Biochemist: The target is bacterial large ribosomal subunit protein bL17: MKNRKLGRDSAHRKALLRNLSTSLIVHGRIETTEKKAMELRSVADKLVTLAKRGDLHARREAAKIVFNVVADEKTGQTALQKLFDEVGPKYADRNGGYTRVIKTEMRRGDAAPMAIIEFV

The starting nanobody, numbered sequentially, is: QVQLVESGGGLVQPGRSLRLSCAASGYTSGPSVMAWYRQAPGKQRELVASIFWYVGPEYADSVKGRFTISRDNGKNTVYLQMNSLKPEDTAVYYCNVMDKDYWGQGTQVTVSS

Modelled complex:
Amino acid sequence: MKNRKLGRDSAHRKALLRNLSTSLIVHGRIETTEKKAMELRSVADKLVTLAKRGDLHARREAAKIVFNVVADEKTGQTALQKLFDEVGPKYADRNGGYTRVIKTEMRRGDAAPMAIIEFV
Amino acid sequence: QVQLVESGGGLVQPGRSLRLSCAASGYTSGPSVMAWYRQAPGKQRELVASIFWYVGPEYADSVKGRFTISRDNGKNTVYLQMNSLKPEDTAVYYCNVMDKDYWGQGTQVTVSS
Repeated sequence: MKNRKLGRDSAHRKALLRNLSTSLIVHGRIETTEKKAMELRSVADKLVTLAKRGDLHARREAAKIVFNVVADEKTGQTALQKLFDEVGPKYADRNGGYTRVIKTEMRRGDAAPMAIIEFV
Repeated sequence: QVQLVESGGGLVQPGRSLRLSCAASGYTSGPSVMAWYRQAPGKQRELVASIFWYVGPEYADSVKGRFTISRDNGKNTVYLQMNSLKPEDTAVYYCNVMDKDYWGQGTQVTVSS
């Protein structure tokens, strides 16, 4: 059961989307509710578009969304570095559609439909 | 099946402390967002505290400095340490996995003389 509050729900939802976006970059795929996966698709498209530009302004914009956390403990690569150094170049020749959402059909009395979102 | 079970509630005097626990089974607490909500009689359910995988916890203004959320990933458990309890903290407290929309059944906290 969810109740809406002005401001707090919006800020909290923003933090949730930032957490999921960062996790998607770090892991390449994540599981969440179908609704959140659909919301995350547009955020992910924005991030990849920024990563393809690669300039300082794009990095500053992406940093407003992607948390400054380590993505690869072996190299110390951060999530933001991974976005710009790996994800962006991977999709240099693609215009949109950088993620797919796969509905999972395994249900166990769950309250919400689940899905996987991953980079193409 | 995922199950979230809250415990640690009870009746306490103002100024005292309680520690709530939320044990999850059938679910790994990996990169997930966990939260505590509360609902007082006749009021809307409100967010109390949340703990994100990648950043530190966030708190409602009404509990900042008094409540602390923490997690033990090894035990798949989230805690809410509630200090300096006030009568207005009286509510049913619910554990929630925000990114997957799982809820516990709640534990009653009553702060009264």

Structural biologist: All structures and binding outcomes here are computer predictions, not measurements.

Biochemist: What do S32L in CDR1 and Y54F in CDR2 do?

Structural biologist: The predicted effect is negative, and the candidate has no reliable placement. Binder Ser32 makes no steady contact, but Tyr54 lies against target Asn19, Thr22, Ser23, Phe67 and Val69 and hydrogen-bonds to His27. Losing its hydroxyl may contribute.

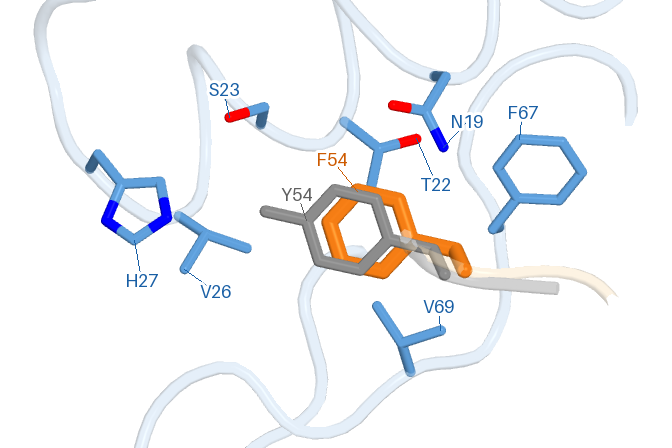
Y54F near target Asn19, His27 and Phe67, with the old side chain gray, the new orange and target residues blue. Here and below, any dashes link polar atoms that lie close in one sampled model; the text counts only contacts that most of the models share.

Biochemist: And Y54F with K100F in CDR3?

Structural biologist: A large predicted loss, again without a dependable pose. Besides the hydroxyl, this removes binder Lys100, which hydrogen-bonds to the target's Glu31 backbone. Either could matter.

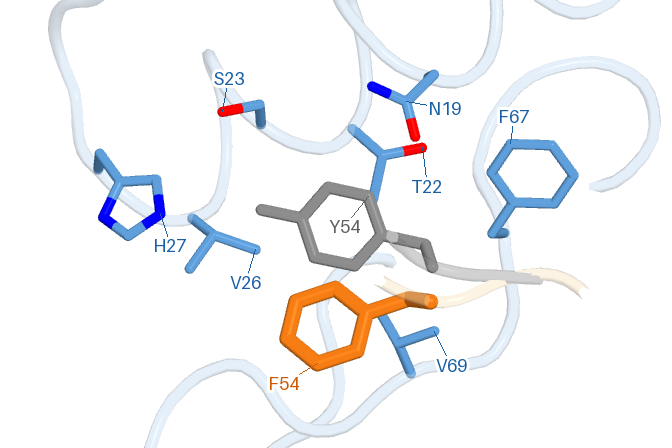
Y54F overlaid on the earlier pose, near target Asn19, His27 and Phe67.

Biochemist: What about P31H, V55A and D101N, one in each CDR?

Structural biologist: They give a predicted loss. Originally, binder Pro31 touches target Ser23 and His27, Val55 meets target Phe67, and Asp101 meets target Ala112. The new arrangement is too uncertain to explain why.

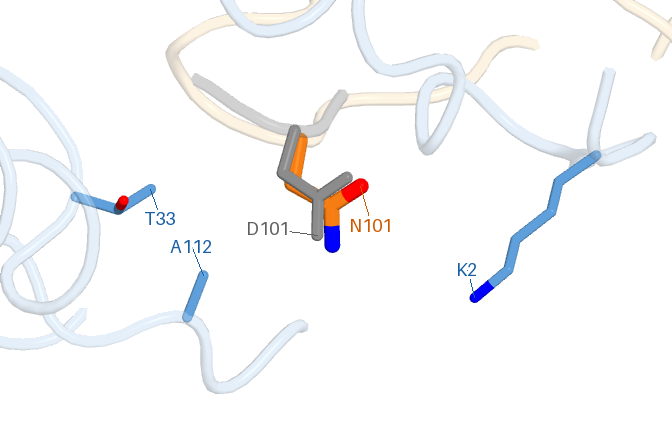
D101N near target Lys2, Thr33 and Ala112.

Biochemist: Suppose we combine F52I, E58Y and Y102K?

Structural biologist: The predicted effect is negative, with no settled pose. Binder Glu58 and Tyr102 make little or no contact, whereas Phe52 covers the target helix at His12, Ala15, Leu16 and Asn19. Isoleucine may cover it less well.

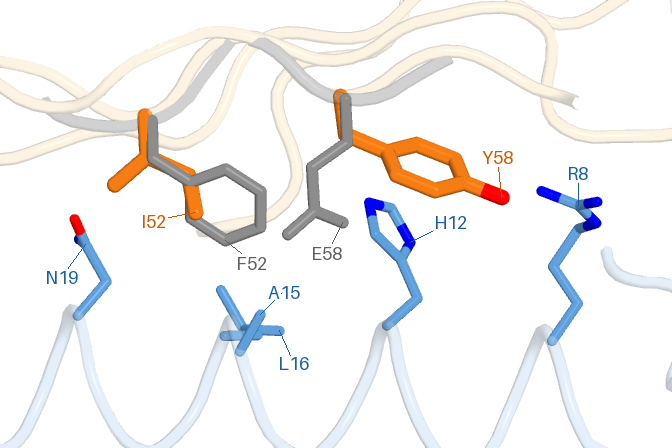
F52I and E58Y overlaid on the earlier pose, near target His12, Ala15 and Leu16.

Biochemist: How do P57T, M98E and K100F fare?

Structural biologist: They bring a predicted gain, making this the best design so far. The pose shifts. Binder Glu98 keeps methionine's backbone hydrogen bond to target Lys36, and adds a salt bridge to Arg8 and a hydrogen bond to His12. Binder Phe100 trades lysine's hydrogen bond for contact with target Glu31, Thr32 and Met114, while position 57 stays out of contact. An acid plausibly suits this basic patch, but no mutation is isolated.

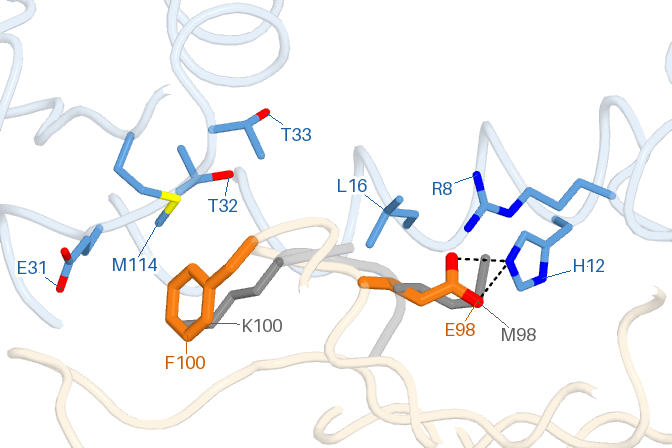
K100F and M98E near target Arg8, His12, Glu31 and Met114.

Biochemist: On that design, what does S32L do alone?

Structural biologist: Its predicted effect is positive, so it is carried forward. Serine touches target Asn19, whereas leucine reaches Leu20 and Ser23, probably burying more nonpolar surface.

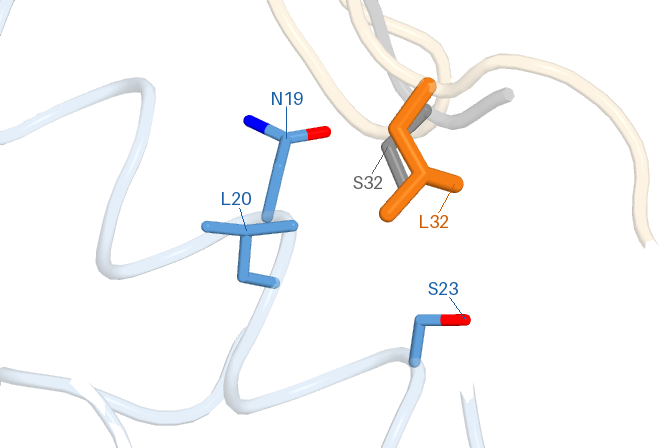
S32L near target Asn19, Leu20 and Ser23.

Biochemist: What follows from Y54F with V55G?

Structural biologist: A large predicted loss. Phe54 keeps most of tyrosine's contacts but loses target Ser23, and glycine scarcely reaches target Phe67, which valine rests against. Binder Leu32 also loses its contacts, so several things may contribute.

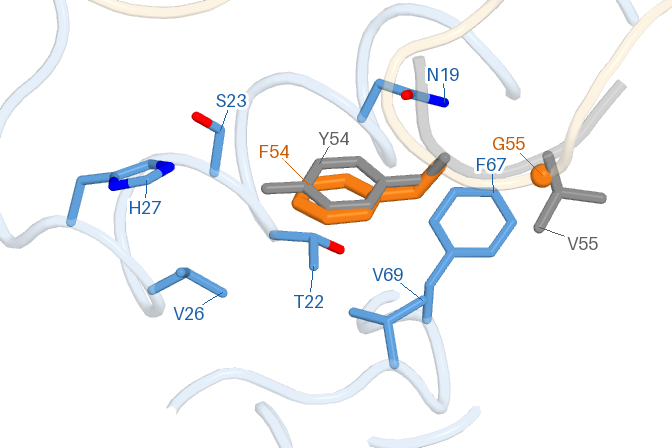
Y54F and V55G near target Asn19, Ser23 and Phe67.

Biochemist: And Y54F with D99E?

Structural biologist: The predicted effect is strongly negative. Both positions keep their contacts, and binder Glu99 adds target Leu20. Binder Leu32 leaves target Leu20 and Ser23, but the contacts hardly explain so large a drop.

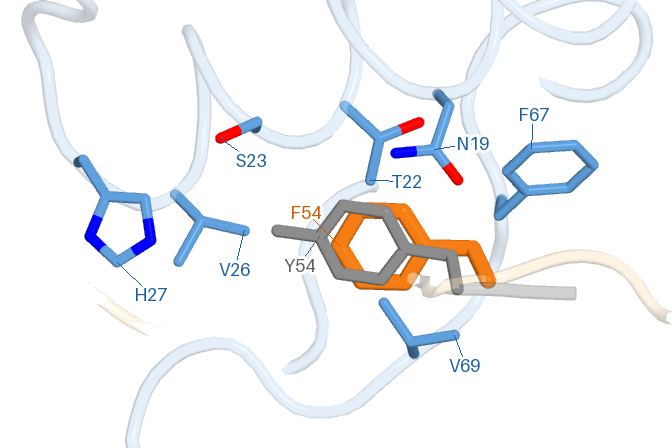
Y54F near target Asn19, Thr22 and Phe67.

Biochemist: What about V33T in CDR1 and S50A in CDR2?

Structural biologist: That is a predicted loss. Position 33 still meets target Leu16, and position 50 still grazes His12. Polar threonine may suit leucine less well, and binder Glu58 now approaches the like-charged target Asp9.

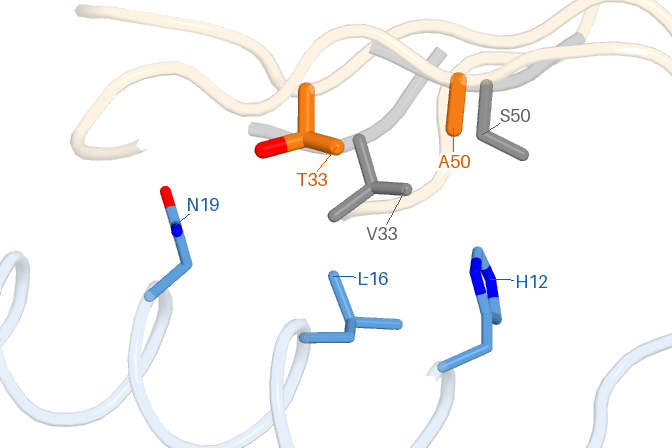
V33T and S50A near target His12, Leu16 and Asn19.

Biochemist: How do W53R, Y54F and D99E do together?

Structural biologist: The predicted effect is negative, though milder than without W53R. Arginine, like tryptophan, only brushes the target, and positions 54 and 99 keep their contacts. Binder Asp101 loses a salt bridge to target Lys36. The contacts don't explain the softer loss.

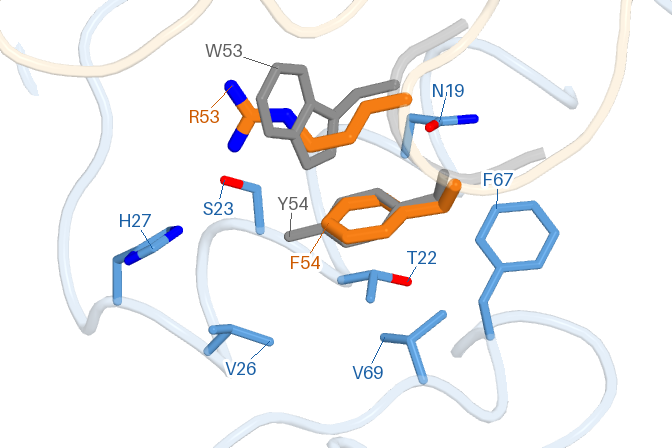
Y54F and W53R near target Asn19, His27 and Phe67.

Biochemist: What happens with S29V, E98W and D101W?

Structural biologist: There is a large predicted loss, and no trustworthy pose. Binder Ser29 is peripheral, but Glu98 and Asp101 form salt bridges to target Arg8 and Lys36 respectively. Bulky, neutral tryptophans cannot replace those, which is a likely cause.

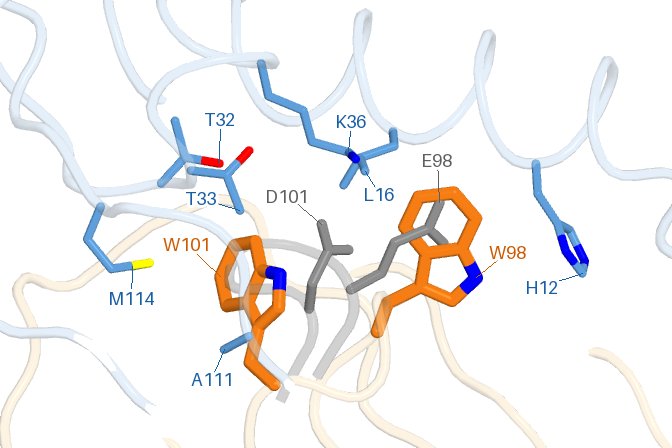
E98W and D101W near target His12, Thr33 and Lys36.

Biochemist: And Y54I with D101E?

Structural biologist: This candidate shows a predicted gain and becomes the best design so far. Ile54 keeps target Asn19, Thr22 and Phe67 but releases Ser23 and Val69. Glu101 gives up target Thr33 and Lys36 and only skims Asp110. The pose shifts, and binder Trp53 settles against target Leu16, Asn19 and Leu20 as binder Leu32 loses its contacts. That new burial may explain the gain.

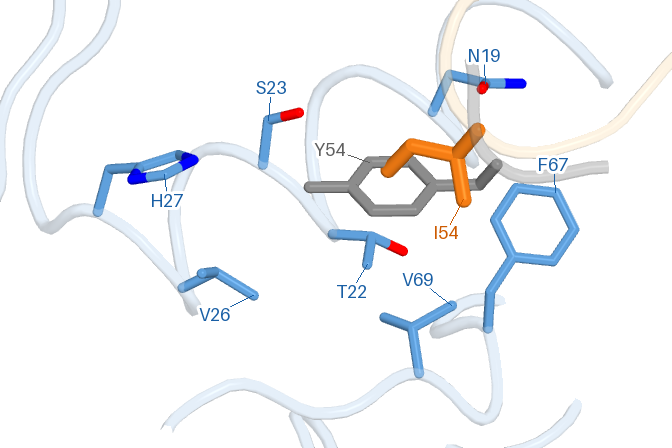
Y54I near target Asn19, Thr22 and Phe67.

Biochemist: What if E101D restores the aspartate?

Structural biologist: The predicted effect is strongly negative. Asp101 gains a salt bridge to target Arg8, but the pose shifts and binder Trp53 leaves target Leu16 and Leu20. Glutamate apparently favors the better arrangement despite making little contact itself.

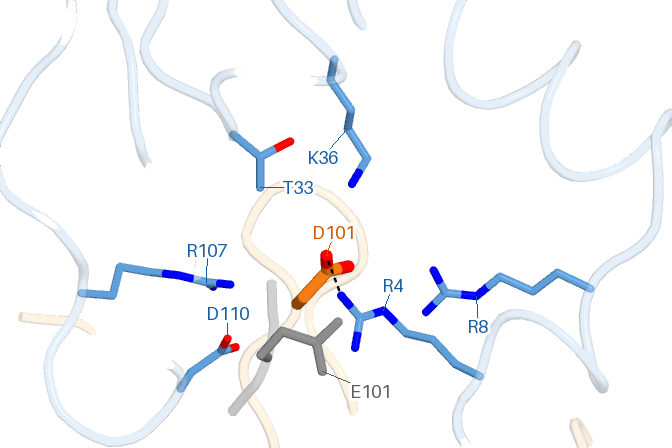
E101D near target Arg8, Lys36 and Asp110, with the old binder overlaid on the new pose.

Biochemist: Keeping Glu101, what does I54F do?

Structural biologist: It causes a large predicted loss. The ring gains target Ser23 and Val69 but loses Phe67, and binder Trp53 comes away from the target helix. The smaller isoleucine may let its neighbor fit.

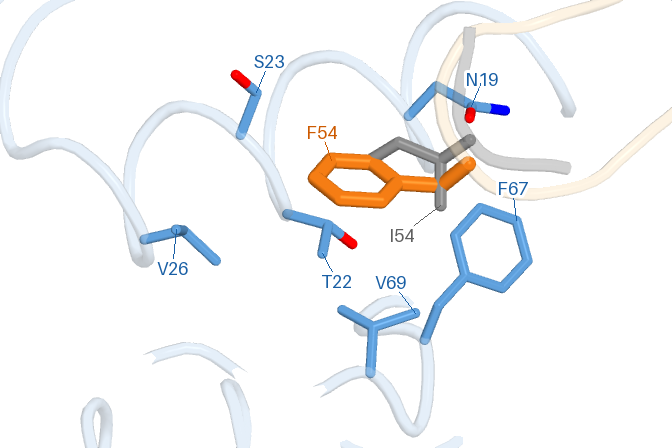
I54F near target Asn19, Ser23 and Val69.

Biochemist: And D99E alone?

Structural biologist: Another large predicted loss, with the placement unresolved. Binder Asp99 touches target Thr33, forms a salt bridge with Lys36 and pairs backbones with Ala112. Glutamate keeps the charge, so its extra length is the likely problem.

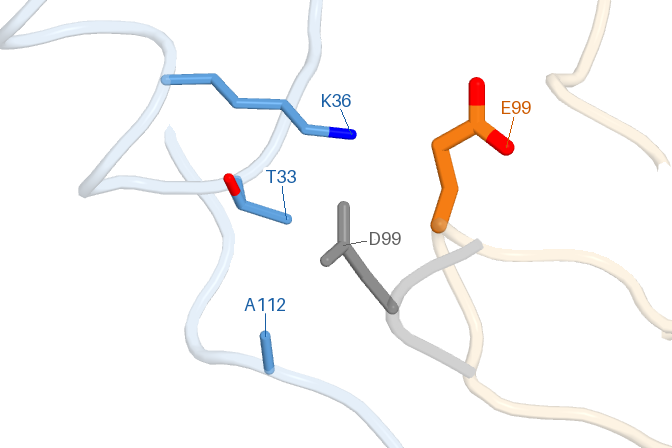
D99E overlaid on the earlier pose, near target Thr33, Lys36 and Ala112.

Biochemist: What about I54F and D99E together?

Structural biologist: The predicted effect is again strongly negative. In a shifted pose, Phe54 touches more of the target but loses the backbone hydrogen bond to Asn19. Glu99 bonds to target Thr32 and Thr33 instead of Lys36 and Ala112, and binder Trp53 loses its helix contacts.

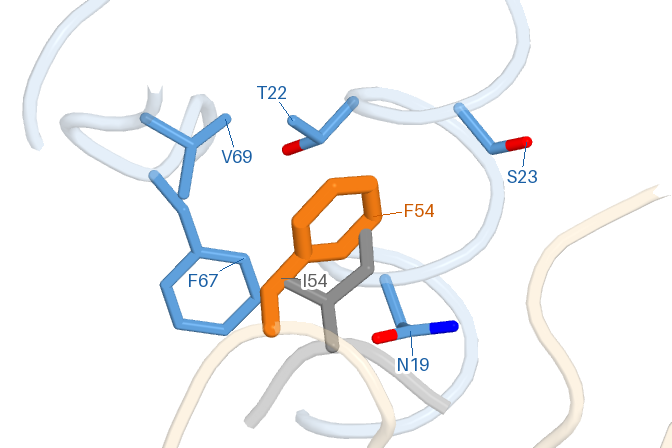
I54F near target Asn19, Phe67 and Val69.

Biochemist: How does T28I fare with I54F?

Structural biologist: It ends in a large predicted loss and an uncertain pose. Binder Thr28 has no steady contact, and replacing Ile54 with phenylalanine is already costly alone, so T28I's role is unclear.

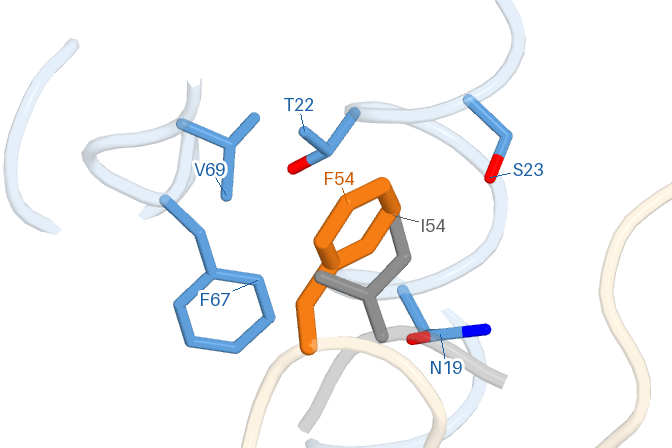
I54F near target Asn19, Thr22 and Phe67.

Biochemist: And W53R with I54F and D99E?

Structural biologist: The predicted effect is negative, though less so than without W53R. Arg53 only grazes target Asn19, giving up tryptophan's helix contacts and its hydrogen bond to Ser23. Phe54 spreads to target Ser23 and Val69, and Glu99 loses target Lys36 as the pose shifts. Arginine may cost little because the other mutations already dislodge Trp53, but why it helps is unclear.

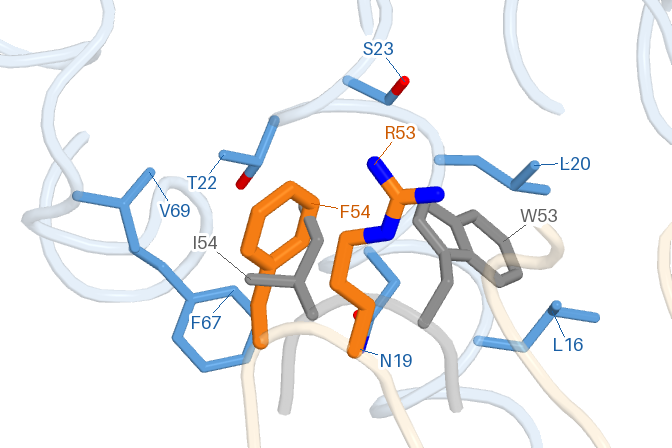
I54F and W53R near target Leu16, Asn19, Leu20 and Phe67.

Biochemist: What does F52D do?

Structural biologist: It produces a large predicted loss, with no convincing pose. A small, charged aspartate presumably cannot replace the ring covering target His12, Ala15, Leu16 and Asn19.

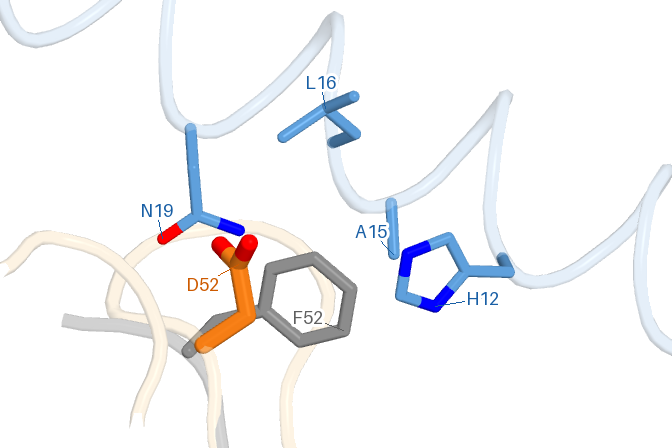
F52D overlaid on the earlier pose, near target His12, Ala15, Leu16 and Asn19.

Biochemist: Which design is best overall?

Structural biologist: The one carrying S32L, Y54I, P57T, M98E, K100F and D101E, with a confidently modelled interface and a large predicted gain over the start. Its sequence is: QVQLVESGGGLVQPGRSLRLSCAASGYTSGPLVMAWYRQAPGKQRELVASIFWIVGTEYADSVKGRFTISRDNGKNTVYLQMNSLKPEDTAVYYCNVEDFEYWGQGTQVTVSS

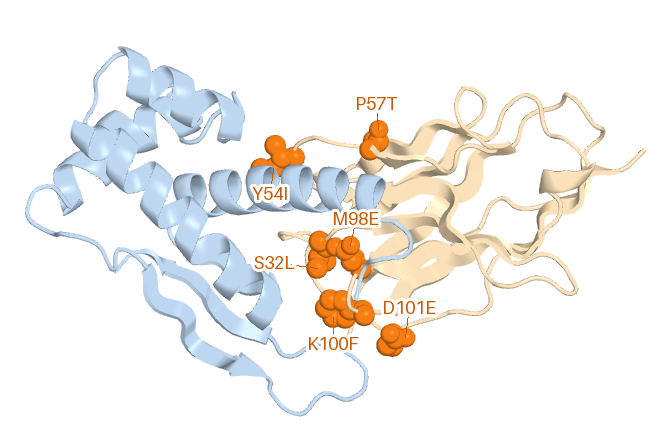
The final complex, with the target pale blue, the binder pale orange and mutated side chains as orange spheres.

Biochemist: So what does this target want from a binder?

Structural biologist: The predictions favor a hydrophobic CDR2 along the target helix from His12 to Ser23. Binder Phe52 and Trp53 supply broad rings, while the smaller Ile54 and Val55 touch target Phe67 and hydrogen-bond through their backbones to Asn19. Binder Glu58 hydrogen-bonds to target His12.

In CDR3 they favor acids. Binder Glu98 and Asp99 both form salt bridges to target Lys36, Phe100 rests against target Ala111, and Glu101 seems to help indirectly.

In this design they disfavor aspartate at 52, phenylalanine at 54, and swapping the acids at 99 or 101, where side-chain length matters even though the charge is unchanged.